The target was an immunity protein 30 domain-containing protein from Clostridium, or possibly one domain of it: MQNNVDKLFIRLAKLFRTIEESGLTNVKLIEEKDIIDEFYNKSVSMVLRGKIPEHIDLILSFELTRAIRDNFDDEVIQCLILVKKLIEPIRNLKYDNIIEFAKVWASTEVYHEINDEILQKYVQRDFERGD

The starting binder was a nanobody of 119 residues: QVQLVESGGGLVQAGGSLRLSCAASGSIPSDNDMGWYRQAPGKQRELVAAISSKGYTYYADSVKGRFTISRDNAKNTVYLQMNSLKPGDTAVYYCNLLIFRGFRLSDYWGQGTQVTVSS

The predicted pose of the binder on its target:
């Protein structure tokens, strides 16, 4: 059974693919089942509204205080911090940032799934550009 | 140990102004965020304004254009200039300091200072 960190990285990889393949206008909010989903949607919504990265980061930092005050466990808090750290790299299609975080924080199985999927897309895109 | 001390609250007539201050002391990294929350009776605590160590600011829509947040990084002090006060601004105002050390968030709160705006 995958933990919350693994599930989050799979979702973030899917967000990356949507932006890369179809652009920001095709990004949709998810059905909220927990605080991680709420935080993800808030972050994505601010990106879609065109807020600058520094404002998004500031707002998300203060929204984290609610989760701490509500005594969510460390894994949930780590997921919220990962969203905060990765939303801007994902918006800008920074492959290396996402891979570096997945290597450290996701399970080995999920890291390889994400790395192979994202890397395959990147290699295909580079080949299609020429030479 | 980090401590926050707020000052500057009080009673003021509608249309008036107040300036809140919050001094943070202790071992505080230079990269931190500070902000002001408020809580009116029977309401949830809401973020009013925030400022990063680099000077980026956020304001709730209800106070935008009337309140100004600022900070003195050398003193680890945040200020909230509140102009054109309305009775709806009556609340306890809380200072908040956020420090990220890697993937650990430490949040610190002041004791709160009462702001009362009379009609």
């Amino acid at each position: 059974m995958q933990n919350n960190v693994d599930k989050l990285f799979i979702r973030l990889a899917k967000l990356f693919r949507t932006i890369e393949e179809s652009g920001l206008t095709n990004v949709k909010l998810i059905e909220e089942k927990d605080i991680i989903d709420e935080f993800y949607n808030k972050s994505v919504s601010m990106v879609l509204r065109g807020k600058i990265p520094e404002h998004i980061d500031l707002i998300l930092s203060f929204e984290l205080t609610r989760a701490i005050r509500d005594n969510f466990d460390d894994e949930v808090i780590q997921c919220l911090i990962l969203v905060k750290k990765l939303i801007e790299p994902i918006r800008n299609l920074k492959y290396d940032n996402i891979i570096e975080f997945a290597k450290v924080w996701a399970s080995t199985e999920v890291y390889h799934e994400i790395n192979d999927e994202i890397l395959q897309k990147y290699v295909q895109r580079d080949f299609e550009r020429g030479d | 140990q980090v401590q926050l001390v707020e000052s500057g609250g009080g009673l003021v007539q509608a249309g008036g102004s107040l300036r809140l201050s919050c001094a943070a002391s202790g071992s505080i990294p230079s990269d931190n965020d500070m902000g002001w929350y408020r809580q009116a009776p029977g309401k949830q605590r809401e973020l009013v304004a925030a400022i990063s160590s680099k000077g980026y600011t956020y304001y709730a829509d209800s106070v935008k254009g009337r309140f100004t947040i600022s900070r003195d990084n050398a003193k680890n002090t945040v200020y909230l200039q509140m102009n054109s006060l309305k009775p709806g601004d009556t609340a306890v105002y809380y200072c908040n300091l956020l420090i990220f050390r890697g993937f650990r968030l430490s949040d610190y709160w002041g004791q709160g200072t009462q702001v009362t705006v009379s009609s």

Residues are numbered sequentially along each chain, without an antibody numbering scheme. The site was largely helical. Target Leu58 and Phe62 met the binder's CDR1, CDR2 and nearby framework, while CDR3 reached across target Leu64 and Ile68 toward Ile81, Leu82 and Trp105. Every structure and outcome here came from computational prediction, and none from an assay. Each step mutated the best design so far, called the template, and was compared with it.

Step 1 applied Phe103Leu in CDR3, and contact with the target was predicted to strengthen. Phenylalanine had packed against target Ile81, Leu82, Lys85, Phe101 and Trp105. Leucine exchanged Lys85 for Gln78 and kept the rest, suggesting that a smaller, branched side chain fitted this hydrophobic patch more comfortably. Binder Arg45 also ceased to lie near the like-charged target Arg69, which may have helped. The variant became the template.

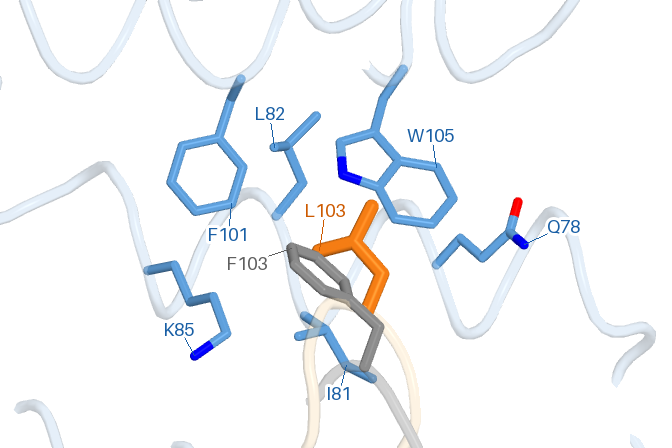
Phe103Leu beside target Gln78, Ile81, Leu82, Lys85, Phe101 and Trp105, with the old side chain gray, the new one orange and target residues blue. Throughout, dashed lines are the polar contacts of just the one model drawn; a bond that most other predictions lack is treated as absent in the text.

With Ser52Tyr/Leu103Asn in step 2, the modelled binder held the target far less firmly. Ser52 in CDR2 had only grazed target Leu58, whereas Leu103 had occupied the hydrophobic patch. The variant could not be placed reliably. Either crowding by tyrosine or a polar amide among nonpolar neighbors could have been responsible, and the template was kept.

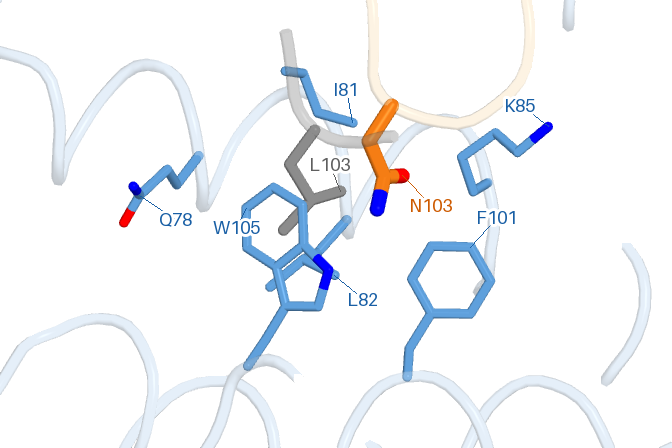
Leu103Asn with target Gln78, Ile81, Leu82, Lys85, Phe101 and Trp105.

In step 3 of the computational screen, Leu103Tyr/Leu105Ile was predicted to weaken binding greatly. No dependable pose emerged. Tyrosine restored a ring at binder position 103 and added a hydroxyl, while isoleucine moved the branch point of a CDR3 side chain that had rested on target Ile68. The two effects could not be separated, and both mutations were dropped.

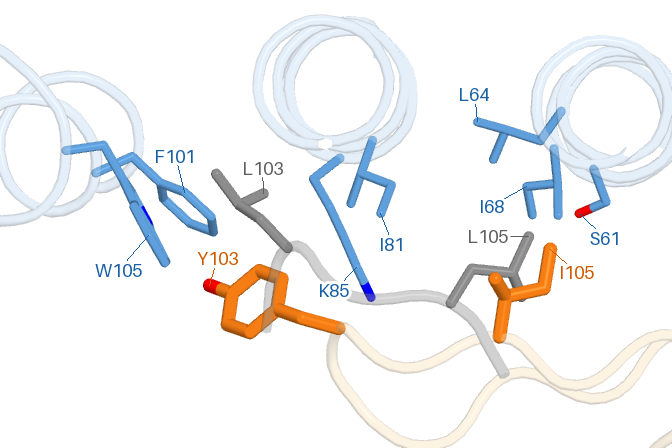
Leu103Tyr/Leu105Ile among target residues including Leu64, Ile68, Ile81, Phe101 and Trp105.

Judged against the template, Tyr56His/Leu105Asn in step 4 conferred greatly diminished predicted binding. Tyr56 in CDR2 had lain against target Glu54, and binder Leu105 against target Ile68, but the variant's position on the target was uncertain. Asparagine is a poor partner for an isoleucine, although this pair alone could not establish the cause. The template stood.

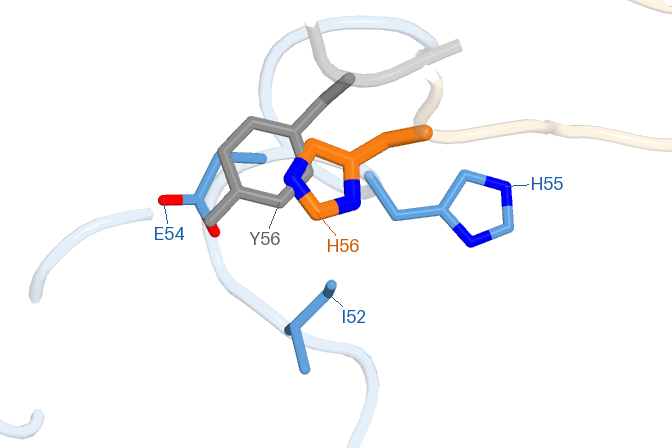
Tyr56His near target Ile52, Glu54 and His55.

In step 5, the predicted complex bearing Ile51Phe/Gly102Lys was much looser than the template's. Position 51 in CDR2 only brushed target Leu58, before and after. Gly102 in CDR3 had lightly touched target Ile81 and Lys85, and lysine added a faint contact with Trp105. These contacts did not explain the loss, though glycine permits backbone angles that the loop may have needed. Neither mutation was retained.

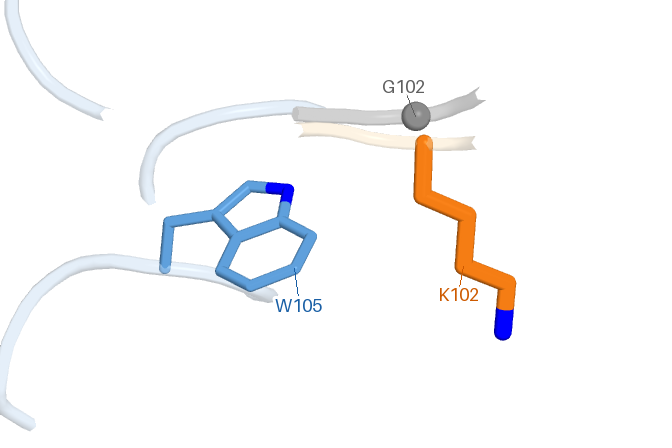
Gly102Lys near target Trp105.

Relative to the template, Gly55Leu in step 6 was predicted to bind better. Neither glycine nor leucine at this CDR2 position made steady contact with the target, so the interface offered no direct explanation. An effect on the shape of the loop was possible but unproven. Leu55 was carried into the new template.

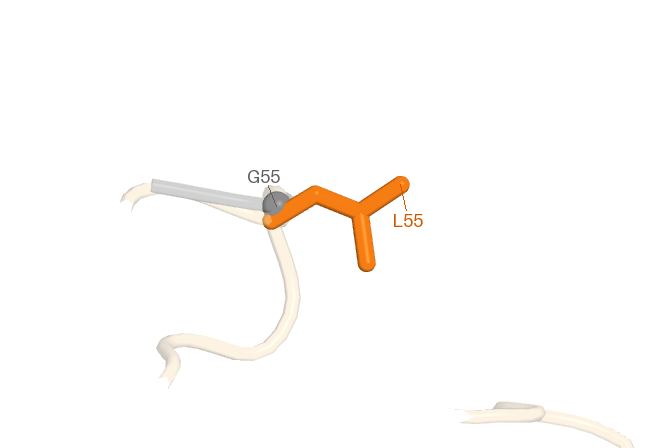
Gly55Leu, with no target residue close enough to be drawn.

When Leu98Phe was applied in step 7, contact with the target was expected to weaken sharply. Leu98 in CDR3 had nestled against target Ser61, Phe62 and Thr65, in the middle of the site. With phenylalanine, no trustworthy pose was found. Both residues are hydrophobic, so the likely difficulty was fitting a larger, rigid ring into the same space. Leucine stayed.

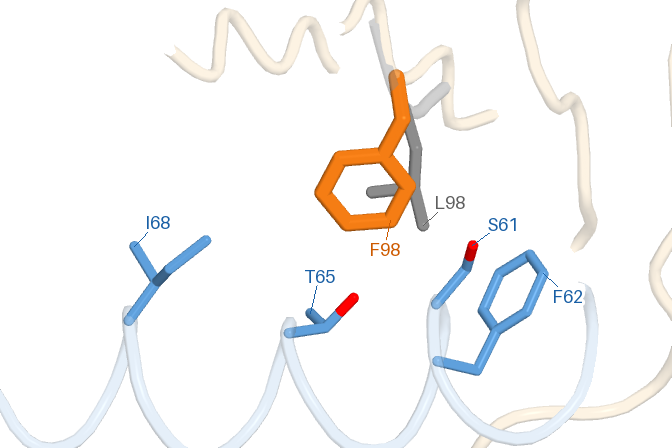
Leu98Phe with target Ser61, Phe62, Thr65 and Ile68.

With Gly102Gln/Leu103Tyr in step 8, the binder's computed hold on the target was much weaker. Glutamine only skimmed target Lys85. The template's Leu103 had packed against target Gln78, Ile81, Leu82, Lys85 and Trp105, but tyrosine packed only against Phe101 and Trp105. Binder Phe100 also lost target Ser61, Leu64 and Lys84. The pair appeared to have displaced CDR3 beyond the mutated positions, and it was discarded.

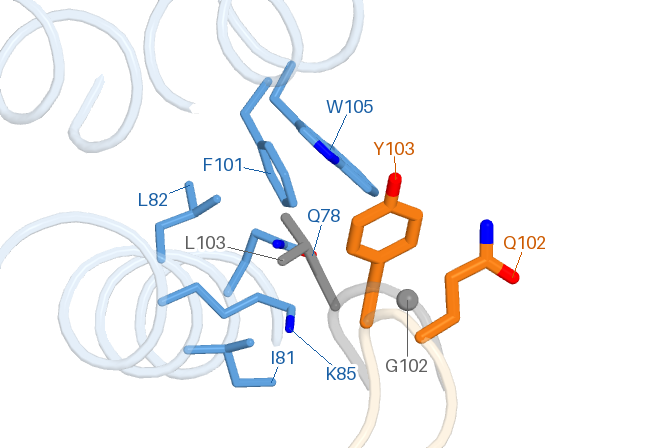
Gly102Gln/Leu103Tyr with target Gln78, Ile81, Leu82, Lys85, Phe101 and Trp105.

Leu98Tyr/Phe100Trp, screened in step 9, was predicted to weaken binding severely. Leu98 had covered target Ser61, Phe62 and Thr65, and Phe100 in CDR3 had sat among target Ser61, Leu64, Ile81 and Lys84. Enlarging both left no credible pose. Crowding at position 98 would agree with step 7, so tryptophan could not be judged separately. The template was unchanged.

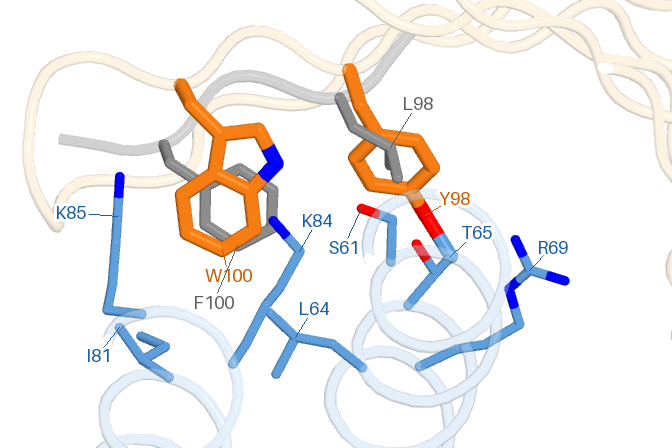
Leu98Tyr/Phe100Trp among target residues including Ser61, Leu64, Thr65, Ile81 and Lys84.

In step 10, Leu103Asn alone conferred far poorer predicted binding than the template. Leucine's packing shrank to glancing contacts with target Ile81, Lys85 and Trp105. Binder Asp33 lost a hydrogen bond to target Ser61, and Phe100 lost target Ile81. In return, binder Tyr37 hydrogen-bonded to the backbone of target Phe62 and binder Asn96 packed against that residue, but these gains did not compensate. Asparagine is close to leucine in size, which pointed to polarity as the problem. Leu103 was kept.

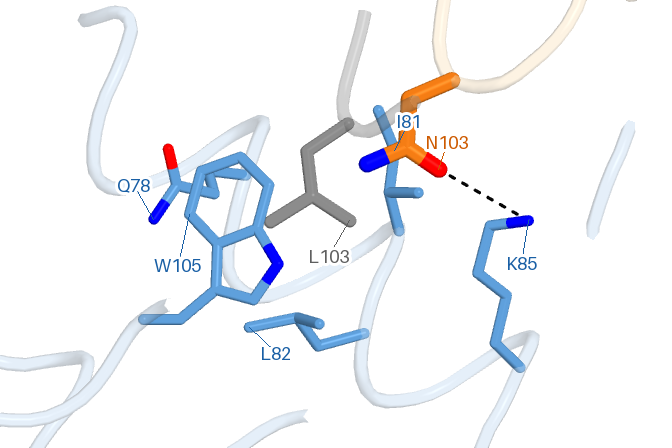
Leu103Asn with target Gln78, Ile81, Leu82, Lys85 and Trp105.

The modelled complex bearing Phe100Asp in step 11 was likely far looser than the template's. Phenylalanine had bridged target Ser61 and Leu64 on one side and Ile81 and Lys84 on the other. Aspartate might in principle pair with the lysine, but the variant had no reliable placement. The site probably needed a broad nonpolar surface that a short, charged side chain could not supply, and Phe100 remained.

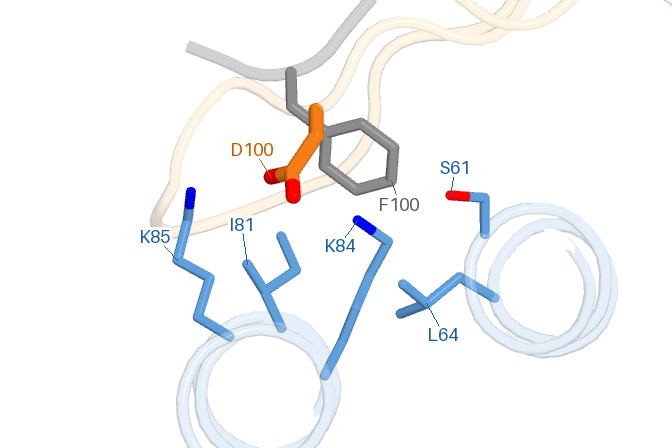
Phe100Asp laid onto the template's pose, with target Ser61, Leu64, Ile81, Lys84 and Lys85.

Relative to the template, Lys54Ser/Leu103Asp in step 12 was predicted to bind far worse. Binder Lys54 in CDR2 had made no lasting target contact, while Leu103 had filled the patch around target Ile81, Leu82 and Trp105. The prediction did not settle on a convincing pose. Given step 10, the cost of burying a carboxylate there was the likelier cause, although serine was not tested alone. The pair was set aside.

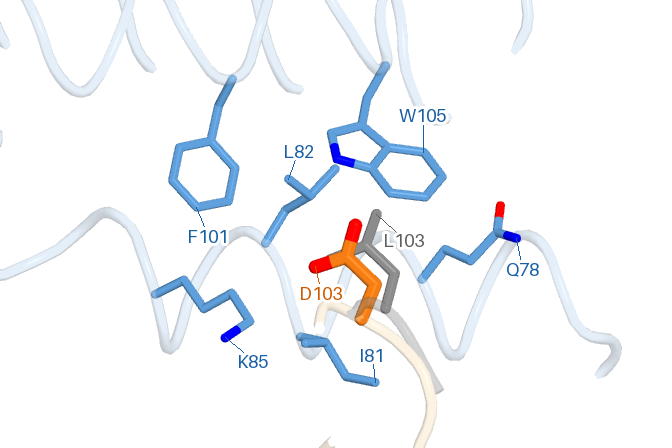
Leu103Asp laid onto the template's pose, with target Gln78, Ile81, Leu82, Lys85, Phe101 and Trp105.

When Tyr58Leu/Asp107Val was applied in step 13, the predicted interaction strengthened. Binder Tyr58 in CDR2 had packed against target Ile59, and leucine reached both Ile59 and the target's own Leu58. Asp107 in CDR3 had only grazed target Thr65 and Ile68, whereas valine packed against Thr65. Binder Ser52 also settled against target Leu58. Added nonpolar contact plausibly explained the gain, but neither mutation could be credited separately. Both entered the template.

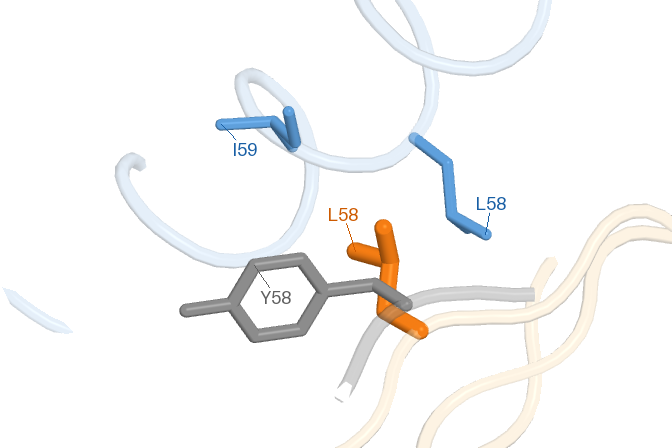
Binder Tyr58Leu beside target Leu58 and Ile59.

With Ala50Trp in step 14, the modelled binder gripped the target much less firmly. Ala50 in CDR2 had packed against target Phe62, yet the far larger tryptophan merely brushed Phe62 and Thr65. Binder Asp33 lost its packing against target Leu58 and Phe62 and came near the like-charged Asp57, while binder Tyr56 lost target Ile52. Binder Asp31 gained a salt bridge to target Lys85, and Phe100 packed against that lysine, but this was not enough. The bulky ring had apparently shifted the binder on the site, and alanine was retained.

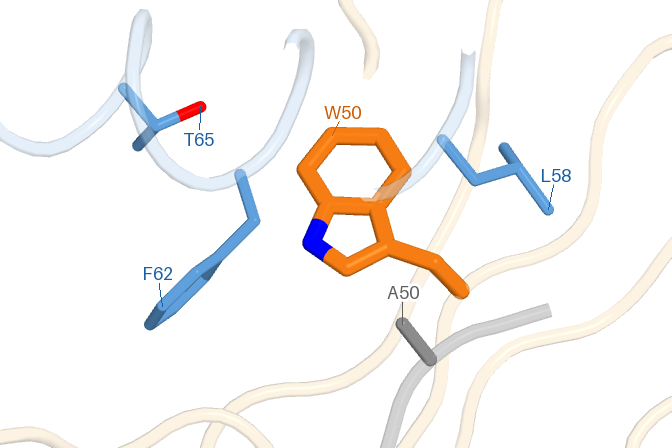
Ala50Trp with target Leu58, Phe62 and Thr65.

In step 15, Tyr56His was predicted to leave binding about the same. Tyrosine had packed against target Ile52 and Glu54, and the smaller histidine kept only Glu54. The Ile52 contact therefore seemed to matter little. This also suggested that Leu105Asn had caused the loss in step 4, although the template had since changed. Tyr56 stayed in place.

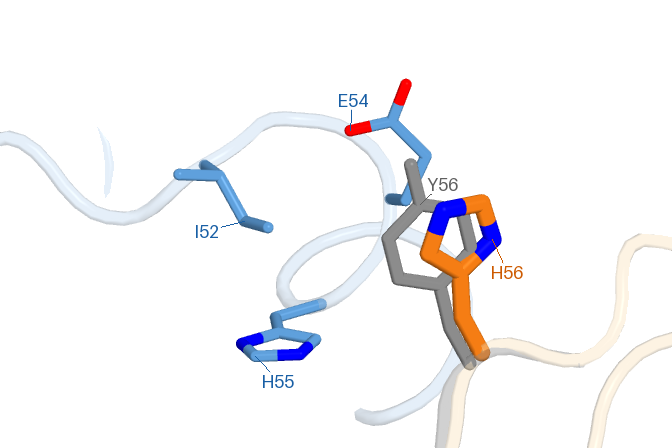
Tyr56His beside target Ile52, Glu54 and His55.

The best design overall carried Gly55Leu/Tyr58Leu/Phe103Leu/Asp107Val. It was predicted to bind far better than the starting nanobody, and its interface was modelled with confidence.

Its sequence was: QVQLVESGGGLVQAGGSLRLSCAASGSIPSDNDMGWYRQAPGKQRELVAAISSKLYTLYADSVKGRFTISRDNAKNTVYLQMNSLKPGDTAVYYCNLLIFRGLRLSVYWGQGTQVTVSS

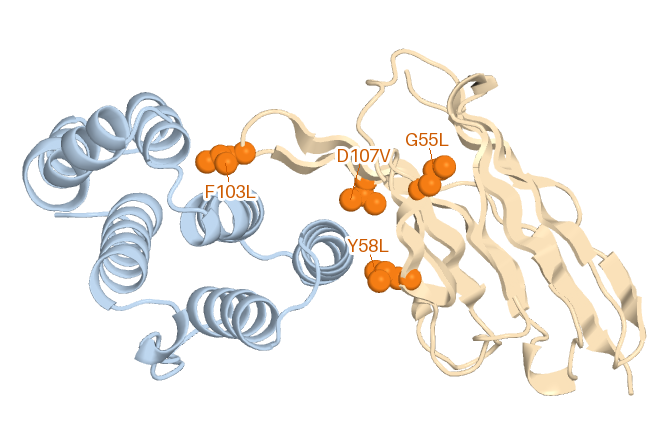
The whole final complex, with the target pale blue, the binder pale orange and side chains that differ from the start as orange spheres.

For this target, the predictions favored closely fitted hydrophobic side chains along CDR3. Binder Leu98 lay against target Ser61, Phe62 and Thr65, Phe100 between target Leu64 and Ile81, Leu103 against target Ile81, Leu82 and Trp105, and Leu105 against target Leu64 and Ile68. Around target Phe62, they favored a small residue at binder position 50, accompanied by Leu47 and by Asp33 and Tyr37, which hydrogen-bonded to target Ser61 and Thr65 respectively. Binder Leu58 and Val107 were favored as a pair, and Leu55 for reasons the contacts did not reveal. Position 56 accepted either tyrosine or histidine.

The predictions argued against an aromatic ring at binder position 98, tryptophan at 50, aspartate at 100 and polar residues at 103. Replacing Gly102 or Leu105 also went badly, though only ever in combination with other mutations. Where mutations met this surface directly, compact nonpolar side chains were preferred to added bulk or buried polarity.